# Minibinder variants against a Mor transcription activator domain-containing protein

Target, a Mor transcription activator domain-containing protein or one domain of it: MIYKNGRDVLPPSLLKELQKYVQGELVYIPKPSDRRASWGEVSGTRKLLAERNEEIYRFFTSGWTIMDLEKKYHLSGESIRKIIVKTR

Starting minibinder, 94 residues: SKEERLRALAYMKAIDAAGIEIDDLDKVYGGLPEITDKDGNRYYLIVLQFTDENGNEKTEVFLLKVLSDTEVELLFEEEISPSLVGQKVYIPPQ

Structure prediction before any mutation:
Amino acid sequence: MIYKNGRDVLPPSLLKELQKYVQGELVYIPKPSDRRASWGEVSGTRKLLAERNEEIYRFFTSGWTIMDLEKKYHLSGESIRKIIVKTR
Amino acid sequence: SKEERLRALAYMKAIDAAGIEIDDLDKVYGGLPEITDKDGNRYYLIVLQFTDENGNEKTEVFLLKVLSDTEVELLFEEEISPSLVGQKVYIPPQ
């Protein structure tokens, strides 16, 4: 079995986070052909994003500020502005 | 199912963090191994491969903690070498 040492190939900050949870373990980095997201998962994610974006737009047109929406949805102001522009 | 929805929420969080637009989802490839720590906490380690707004290919890793049946929290994101895709990576002890 061929593997790479995480100390050699991972950014130090990522290695530190992973070491909190899985030290002494092998972690698989799946390639697209092995674990391509099923059409169901892609469709479900797309649906959740569309519903969330419609909700953001409705709050914005009802008077919520960009800052209010950043806090509620844990998104950057840039992301909120993009959503509002693309959803109208 | 609850599990499919939770995985979709996890993907949504990673997609938002990567700045990927909904129209570009069919151009994004990813995997989602689940990790359980020694205390029973559940995490998703999402790997996304996508093209950014400048046309650069990106491979990014996202660590998300499962908070409930309906909630995940993004803990960490970092770009990694695309050569790691399809590899096993050993996480040495501290």

In the starting complex, binder strand 5 paired with the target strand spanning G24 to I29 and with the target's N-terminal segment. Neighboring binder strands covered target L14, Y21 and the loop at P30, while binder helices 1 and 2 lay against the target helix bearing R46, L49 and R52. All structures and effects on binding were computed, not measured. Each mutant was compared with the baseline, the best design up to that point.

## The helical contacts and the sheet

The first mutant combined D to N at position 16, I to V at position 22 and Q to F at position 87. Binder D16 had formed a salt bridge with target R52, I22 had rested on target R46, L49 and A50, and Q87 had contacted target K4 and I29. Predicted binding was essentially unchanged, and the baseline was kept. N16 hydrogen-bonded to target R52, V22 retained only target L49, and F87 preserved the strand pairing, so the substitutes probably did enough of the same work.

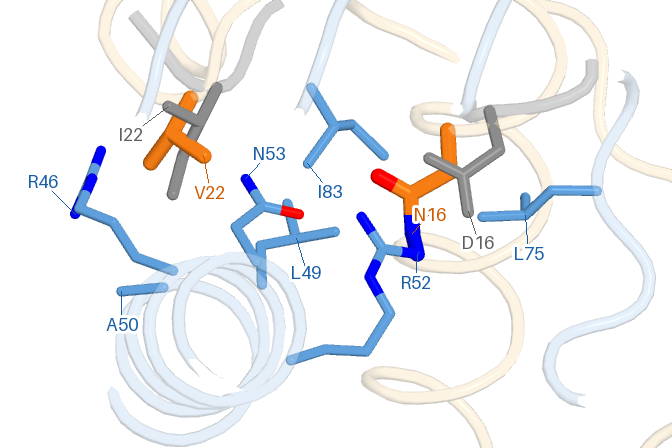
D to N at position 16 and I to V at position 22 near target R46, L49 and R52, with old side chains gray, new ones orange and target residues blue. In every panel, a dashed line is a polar contact in that particular model; the text follows the consensus of the predictions, so the two can differ.

Binder I22 was next replaced differently, by I to Q at position 22, along with L to R at position 45 and L to M at position 75. Binder L45 had only grazed target L18 and V27, as binder L75 had target Y21. Predicted affinity was far lower. The complex could not be modelled reliably, leaving no contacts to interpret, though polar or charged groups at hydrophobic positions could have disturbed the interface or the fold.

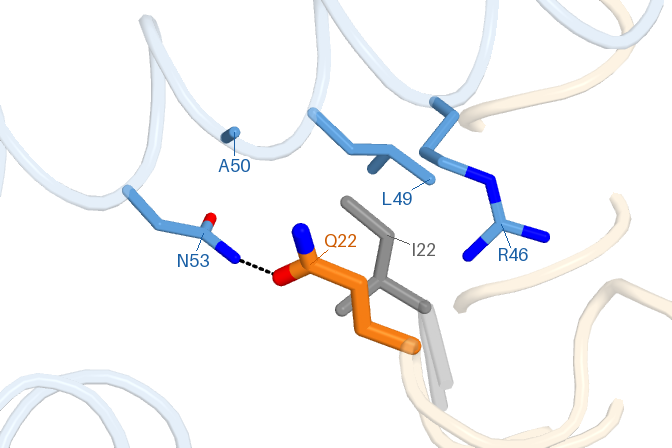
I to Q at position 22, with target R46, L49, A50 and N53.

Another mutant carried L to A at position 63, F to W at position 76 and L to F at position 84. Binder L63 had touched target Y21, F76 had covered target S13, L14 and E17, and L84 had met target V9. The combination was expected to hurt binding. A63 lost its contact, W76 kept only target L14, and F84 stayed on target V9, while binder I91 lost part of its packing. Thinner hydrophobic coverage was a plausible cause.

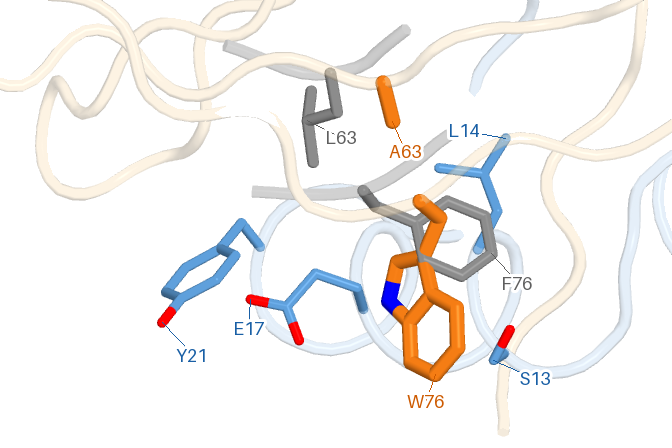
F to W at position 76 and L to A at position 63, with target S13, L14, E17 and Y21.

In the binder's tail, P to D at position 92 replaced a proline that lay against target R7 and hydrogen-bonded through its backbone to target Q19. Predicted affinity stayed level. D92 kept these contacts and added a salt bridge to target R7, which may have been too exposed to water to contribute much.

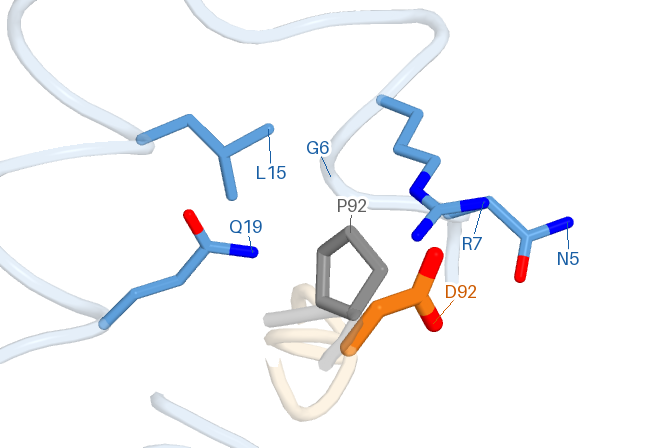
P to D at position 92, with target R7, L15 and Q19.

Around helix 2, G to Q at position 19 was combined with E to D at position 21 and L to I at position 25. Binder G19 had made no stable contact, E21 had paired with target K86, and L25 had touched target R46 and L49. Predicted binding improved, and this mutant became the baseline. D21 kept the salt bridge, binder Q19 only brushed target S76 and S79, and I25 had no persistent partner. Elsewhere, binder D23 gained a salt bridge to target R46, I22 shifted from target A50 to T45, and L45 reached target P30. The gain may have reflected a resettling of the helix, but no single mutation could be credited.

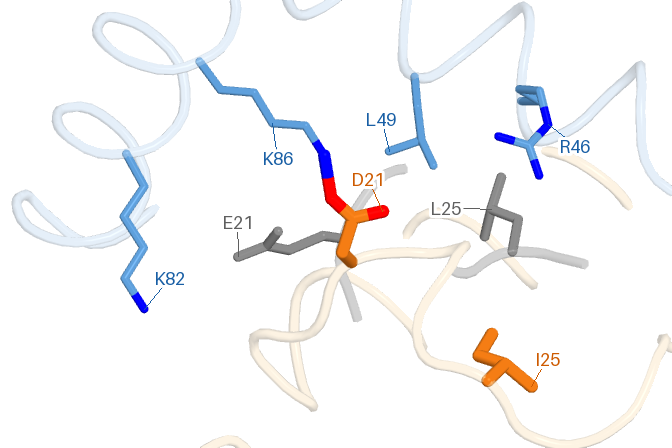
E to D at position 21 and L to I at position 25, with target R46, L49, K82 and K86.

The new baseline received L to S at position 63, L to F at position 84 and Q to Y at position 94. The two leucines had contacted target Y21 and V9, respectively, and Q94 had met target Q19 and Q23. This mutant was predicted to bind worse. S63 traded packing on target Y21 for a hydrogen bond, F84 remained on target V9, and Y94 kept only the backbone bond to target Q23. Both mutants that shortened L63 also carried F84, so either change could have been responsible.

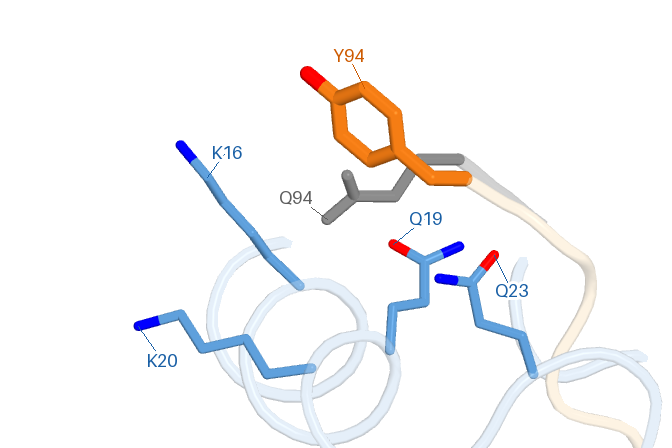
Q to Y at position 94, with target K16, Q19, K20 and Q23.

## Strand 1 and the charged periphery

In strand 1, P to S at position 33 removed a proline that had rested against target P30. Predicted affinity was higher, and the mutation was carried forward into the baseline. S33 still touched target P30, and it also packed against target Y28 and hydrogen-bonded to that residue's backbone. Binder helix 1 gained contacts with target W39, E41 and R52, although some others, including the bridge from binder D23 to target R46, were lost. Serine probably suited this site because, unlike proline, it can donate hydrogen bonds to a strand's exposed backbone.

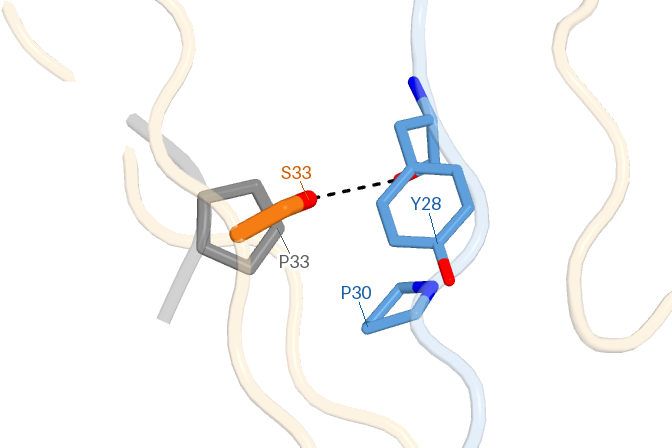
P to S at position 33, with target Y28 and P30.

The mutation D to E at position 21 restored the longer acid where aspartate had paired with target K86. It was expected neither to help nor to hurt. E21 reached target K82 as well as K86, but binder D23 lost its own bridge to K86, suggesting that charge pairs were mostly redistributed.

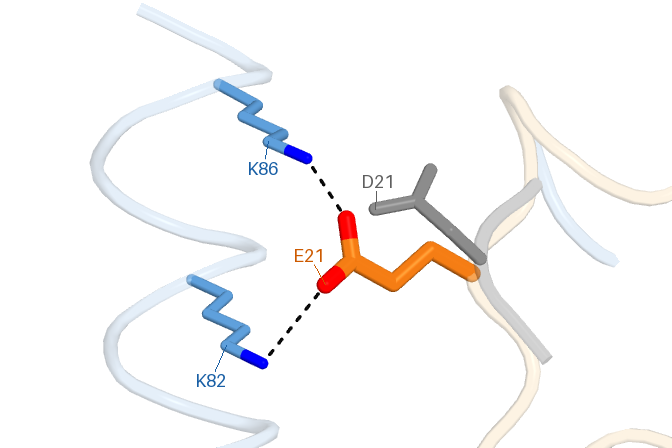
D to E at position 21, with target K82 and K86.

The next mutant joined Y to D at position 29, G to D at position 31 and Q to K at position 87. Binder Y29 had touched target D34, G31 had skimmed target P30 to P32, and Q87 had hydrogen-bonded to target K4 and I29. Predicted binding was about the same. D29 made only glancing contacts, D31 settled against the target loop, and K87 lost target K4 but kept the backbone bond to I29. Position 87 appeared to act mainly through its backbone.

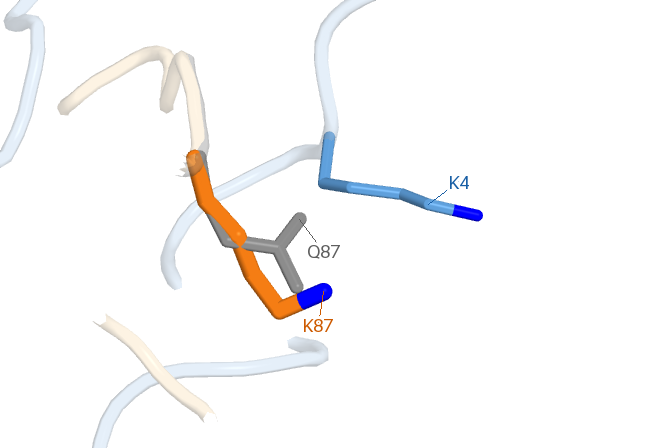
Q to K at position 87, with target K4.

Taken alone, G to D at position 31 added a side chain where glycine had scarcely reached the target loop. Again, predicted affinity held steady. D31 contacted target P30, K31 and P32 while binder S33 lost its packing on P30, so one contact may simply have replaced another.

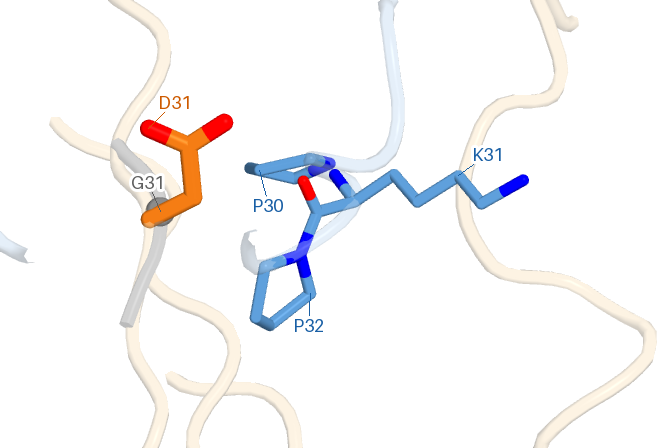
G to D at position 31, with target P30, K31 and P32.

## Strand 5 and the flanking contacts

A further mutant combined D to E at position 21, Y to D at position 29 and K to E at position 88. Binder D21 had paired with target K86, Y29 had touched target D34, and K88 had lain on target Y3 with a backbone bond to K4. No clear change in binding was predicted. E21 bridged target K82 and K86, D29 met target P32, and E88 moved to target L26 while keeping its backbone bond. That preserved pairing may explain why the charge reversal was tolerated.

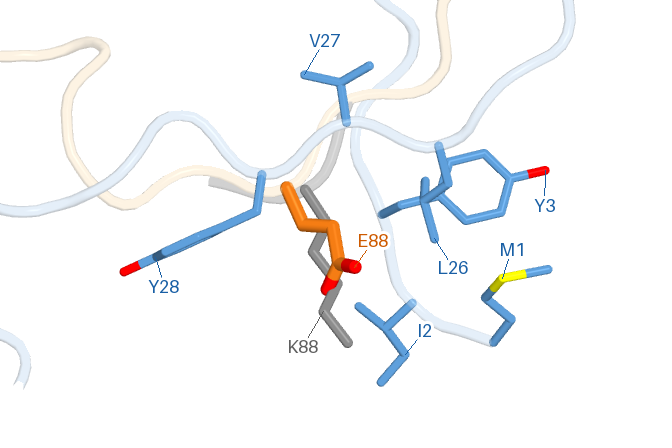
K to E at position 88, with target M1, Y3 and L26.

The mutations D to E at position 16, V to F at position 47 and G to L at position 86 each enlarged a residue. Binder D16 had contacted target R52 and L75, V47 had touched target P30 and P32, and G86 had shared a backbone hydrogen bond with target I29. Predicted binding was sharply reduced. E16 kept the salt bridge to target R52, but F47 and L86 both pressed against target I29 and P30, and the backbone bond at position 86 disappeared. Crowding at the end of the paired strands was a likely cause, although none of these mutations was tested alone.

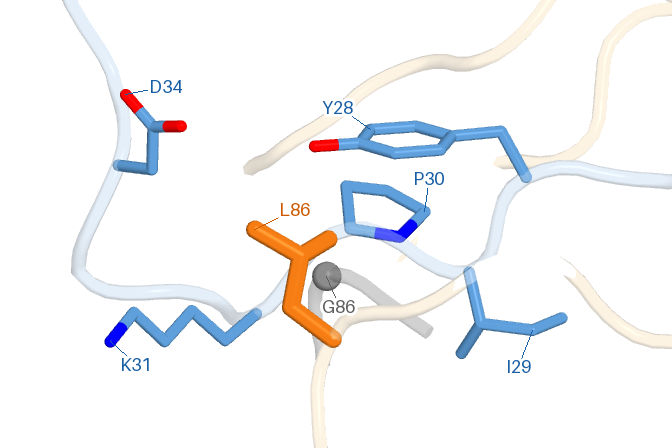
G to L at position 86, with target Y28, I29, P30 and K31.

On its own, Y to D at position 29 removed the ring that had lain against target D34. The mutant was predicted to bind about as well as the baseline. D29 touched target P32 instead, suggesting that this edge did not need an aromatic residue.

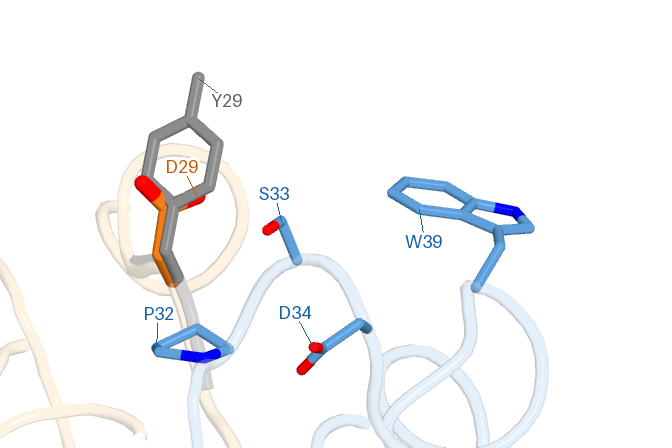
Y to D at position 29, with target P32, S33, D34 and W39.

Within strand 5, V to I at position 89 extended a residue that had packed against target V9 and L10 and paired with the backbone of target V27. Predicted affinity was similar. I89 retained all of this and also reached target I29. Either β-branched hydrophobic side chain seemed adequate.

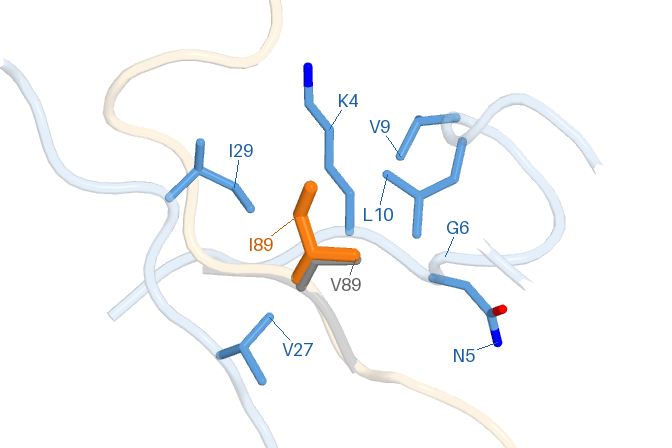
V to I at position 89, with target V9, L10, V27 and I29.

In helix 2, I to L at position 25 restored the starting residue, replacing an isoleucine that by now contacted target V42, R46 and L49. The reversal left predicted binding unchanged. L25 touched target R46 and L49, and the tie suggested that this surface accepted either isomer.

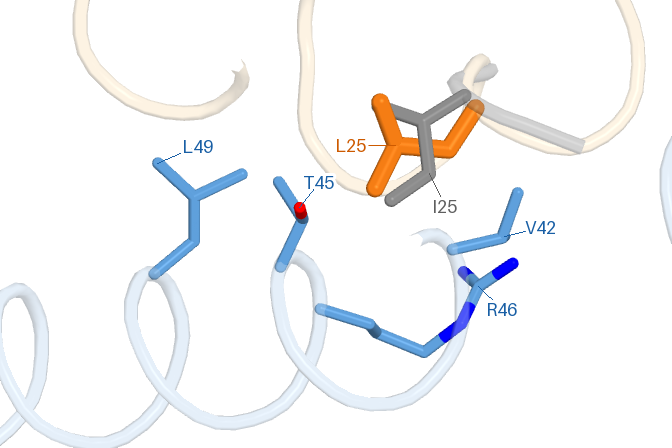
I to L at position 25, with target V42, T45, R46 and L49.

With G to M at position 31, a long nonpolar side chain replaced the glycine that had skirted target P30 to P32. This was expected to make little difference. M31 lay against that loop much as aspartate had, so extra contact there apparently offered little, whether charged or nonpolar.

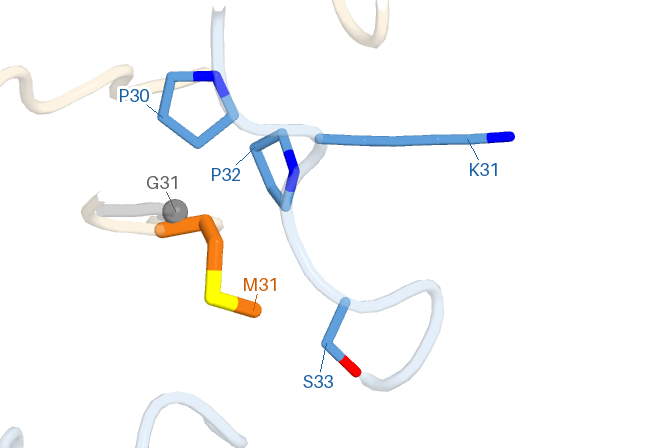
G to M at position 31, with target P30, K31, P32 and S33.

Another combination comprised D to E at position 21, Y to K at position 29 and V to A at position 61. Binder D21 had bridged to target K86, Y29 had met target D34, and V61 had only lightly touched target L14. Predicted affinity was comparable to the baseline's. E21 again paired with target K82 and K86, K29 grazed the target loop, and A61 had no lasting contact. The packing given up was probably peripheral.

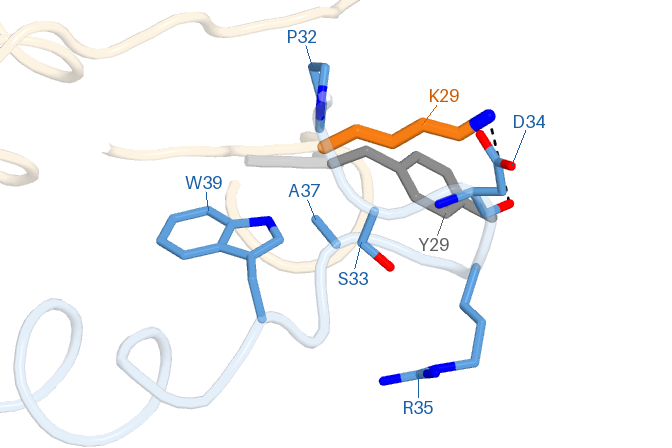
Y to K at position 29, with target P32, S33 and D34.

## The interface as a whole

The best design carried G to Q at position 19, E to D at position 21, L to I at position 25 and P to S at position 33. It was predicted to bind far better than the starting design, and its interface was modelled with confidence.

Final sequence: SKEERLRALAYMKAIDAAQIDIDDIDKVYGGLSEITDKDGNRYYLIVLQFTDENGNEKTEVFLLKVLSDTEVELLFEEEISPSLVGQKVYIPPQ

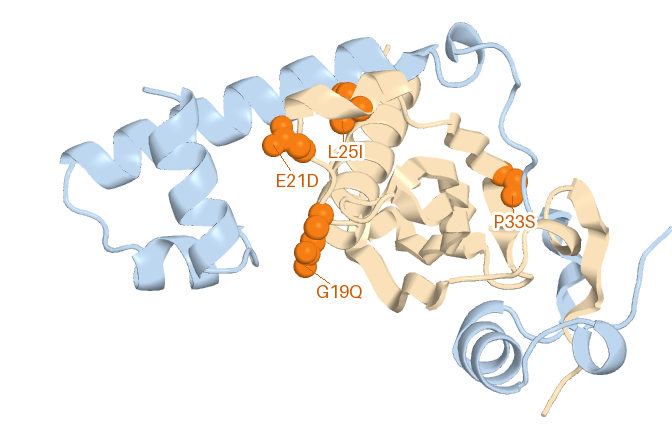
The final complex, with the target pale blue, the binder pale orange and side chains that differ from the start as orange spheres.

The predictions favored a binder whose strand 5, from position 86 to 91, paired with the target backbone, with glycine at 86 and branched hydrophobic residues at 89 and 91. On the adjoining sheet, the best design kept L63 and F76 over the target helix bearing L14 and Y21. Its helices placed nonpolar M12, I22 and I25 around target L49, with acids at 16 and 21 facing target R52 and K86. A small hydrogen-bonding serine at 33, beside the backbone of target Y28, was the only single mutation predicted to help, while the changes at 19, 21 and 25 were favored as a group.

Binder positions 29, 31, 87, 88 and 92 tolerated quite different side chains, and added peripheral salt bridges did not reliably raise predicted affinity. The predictions disfavored combinations that put bulk at 47 and 86, polar or charged residues at 22 and 45, or a small residue at 63 alongside phenylalanine at 84. Each of these cautions rested on mutants with several changes, so the individual contributions remained unresolved.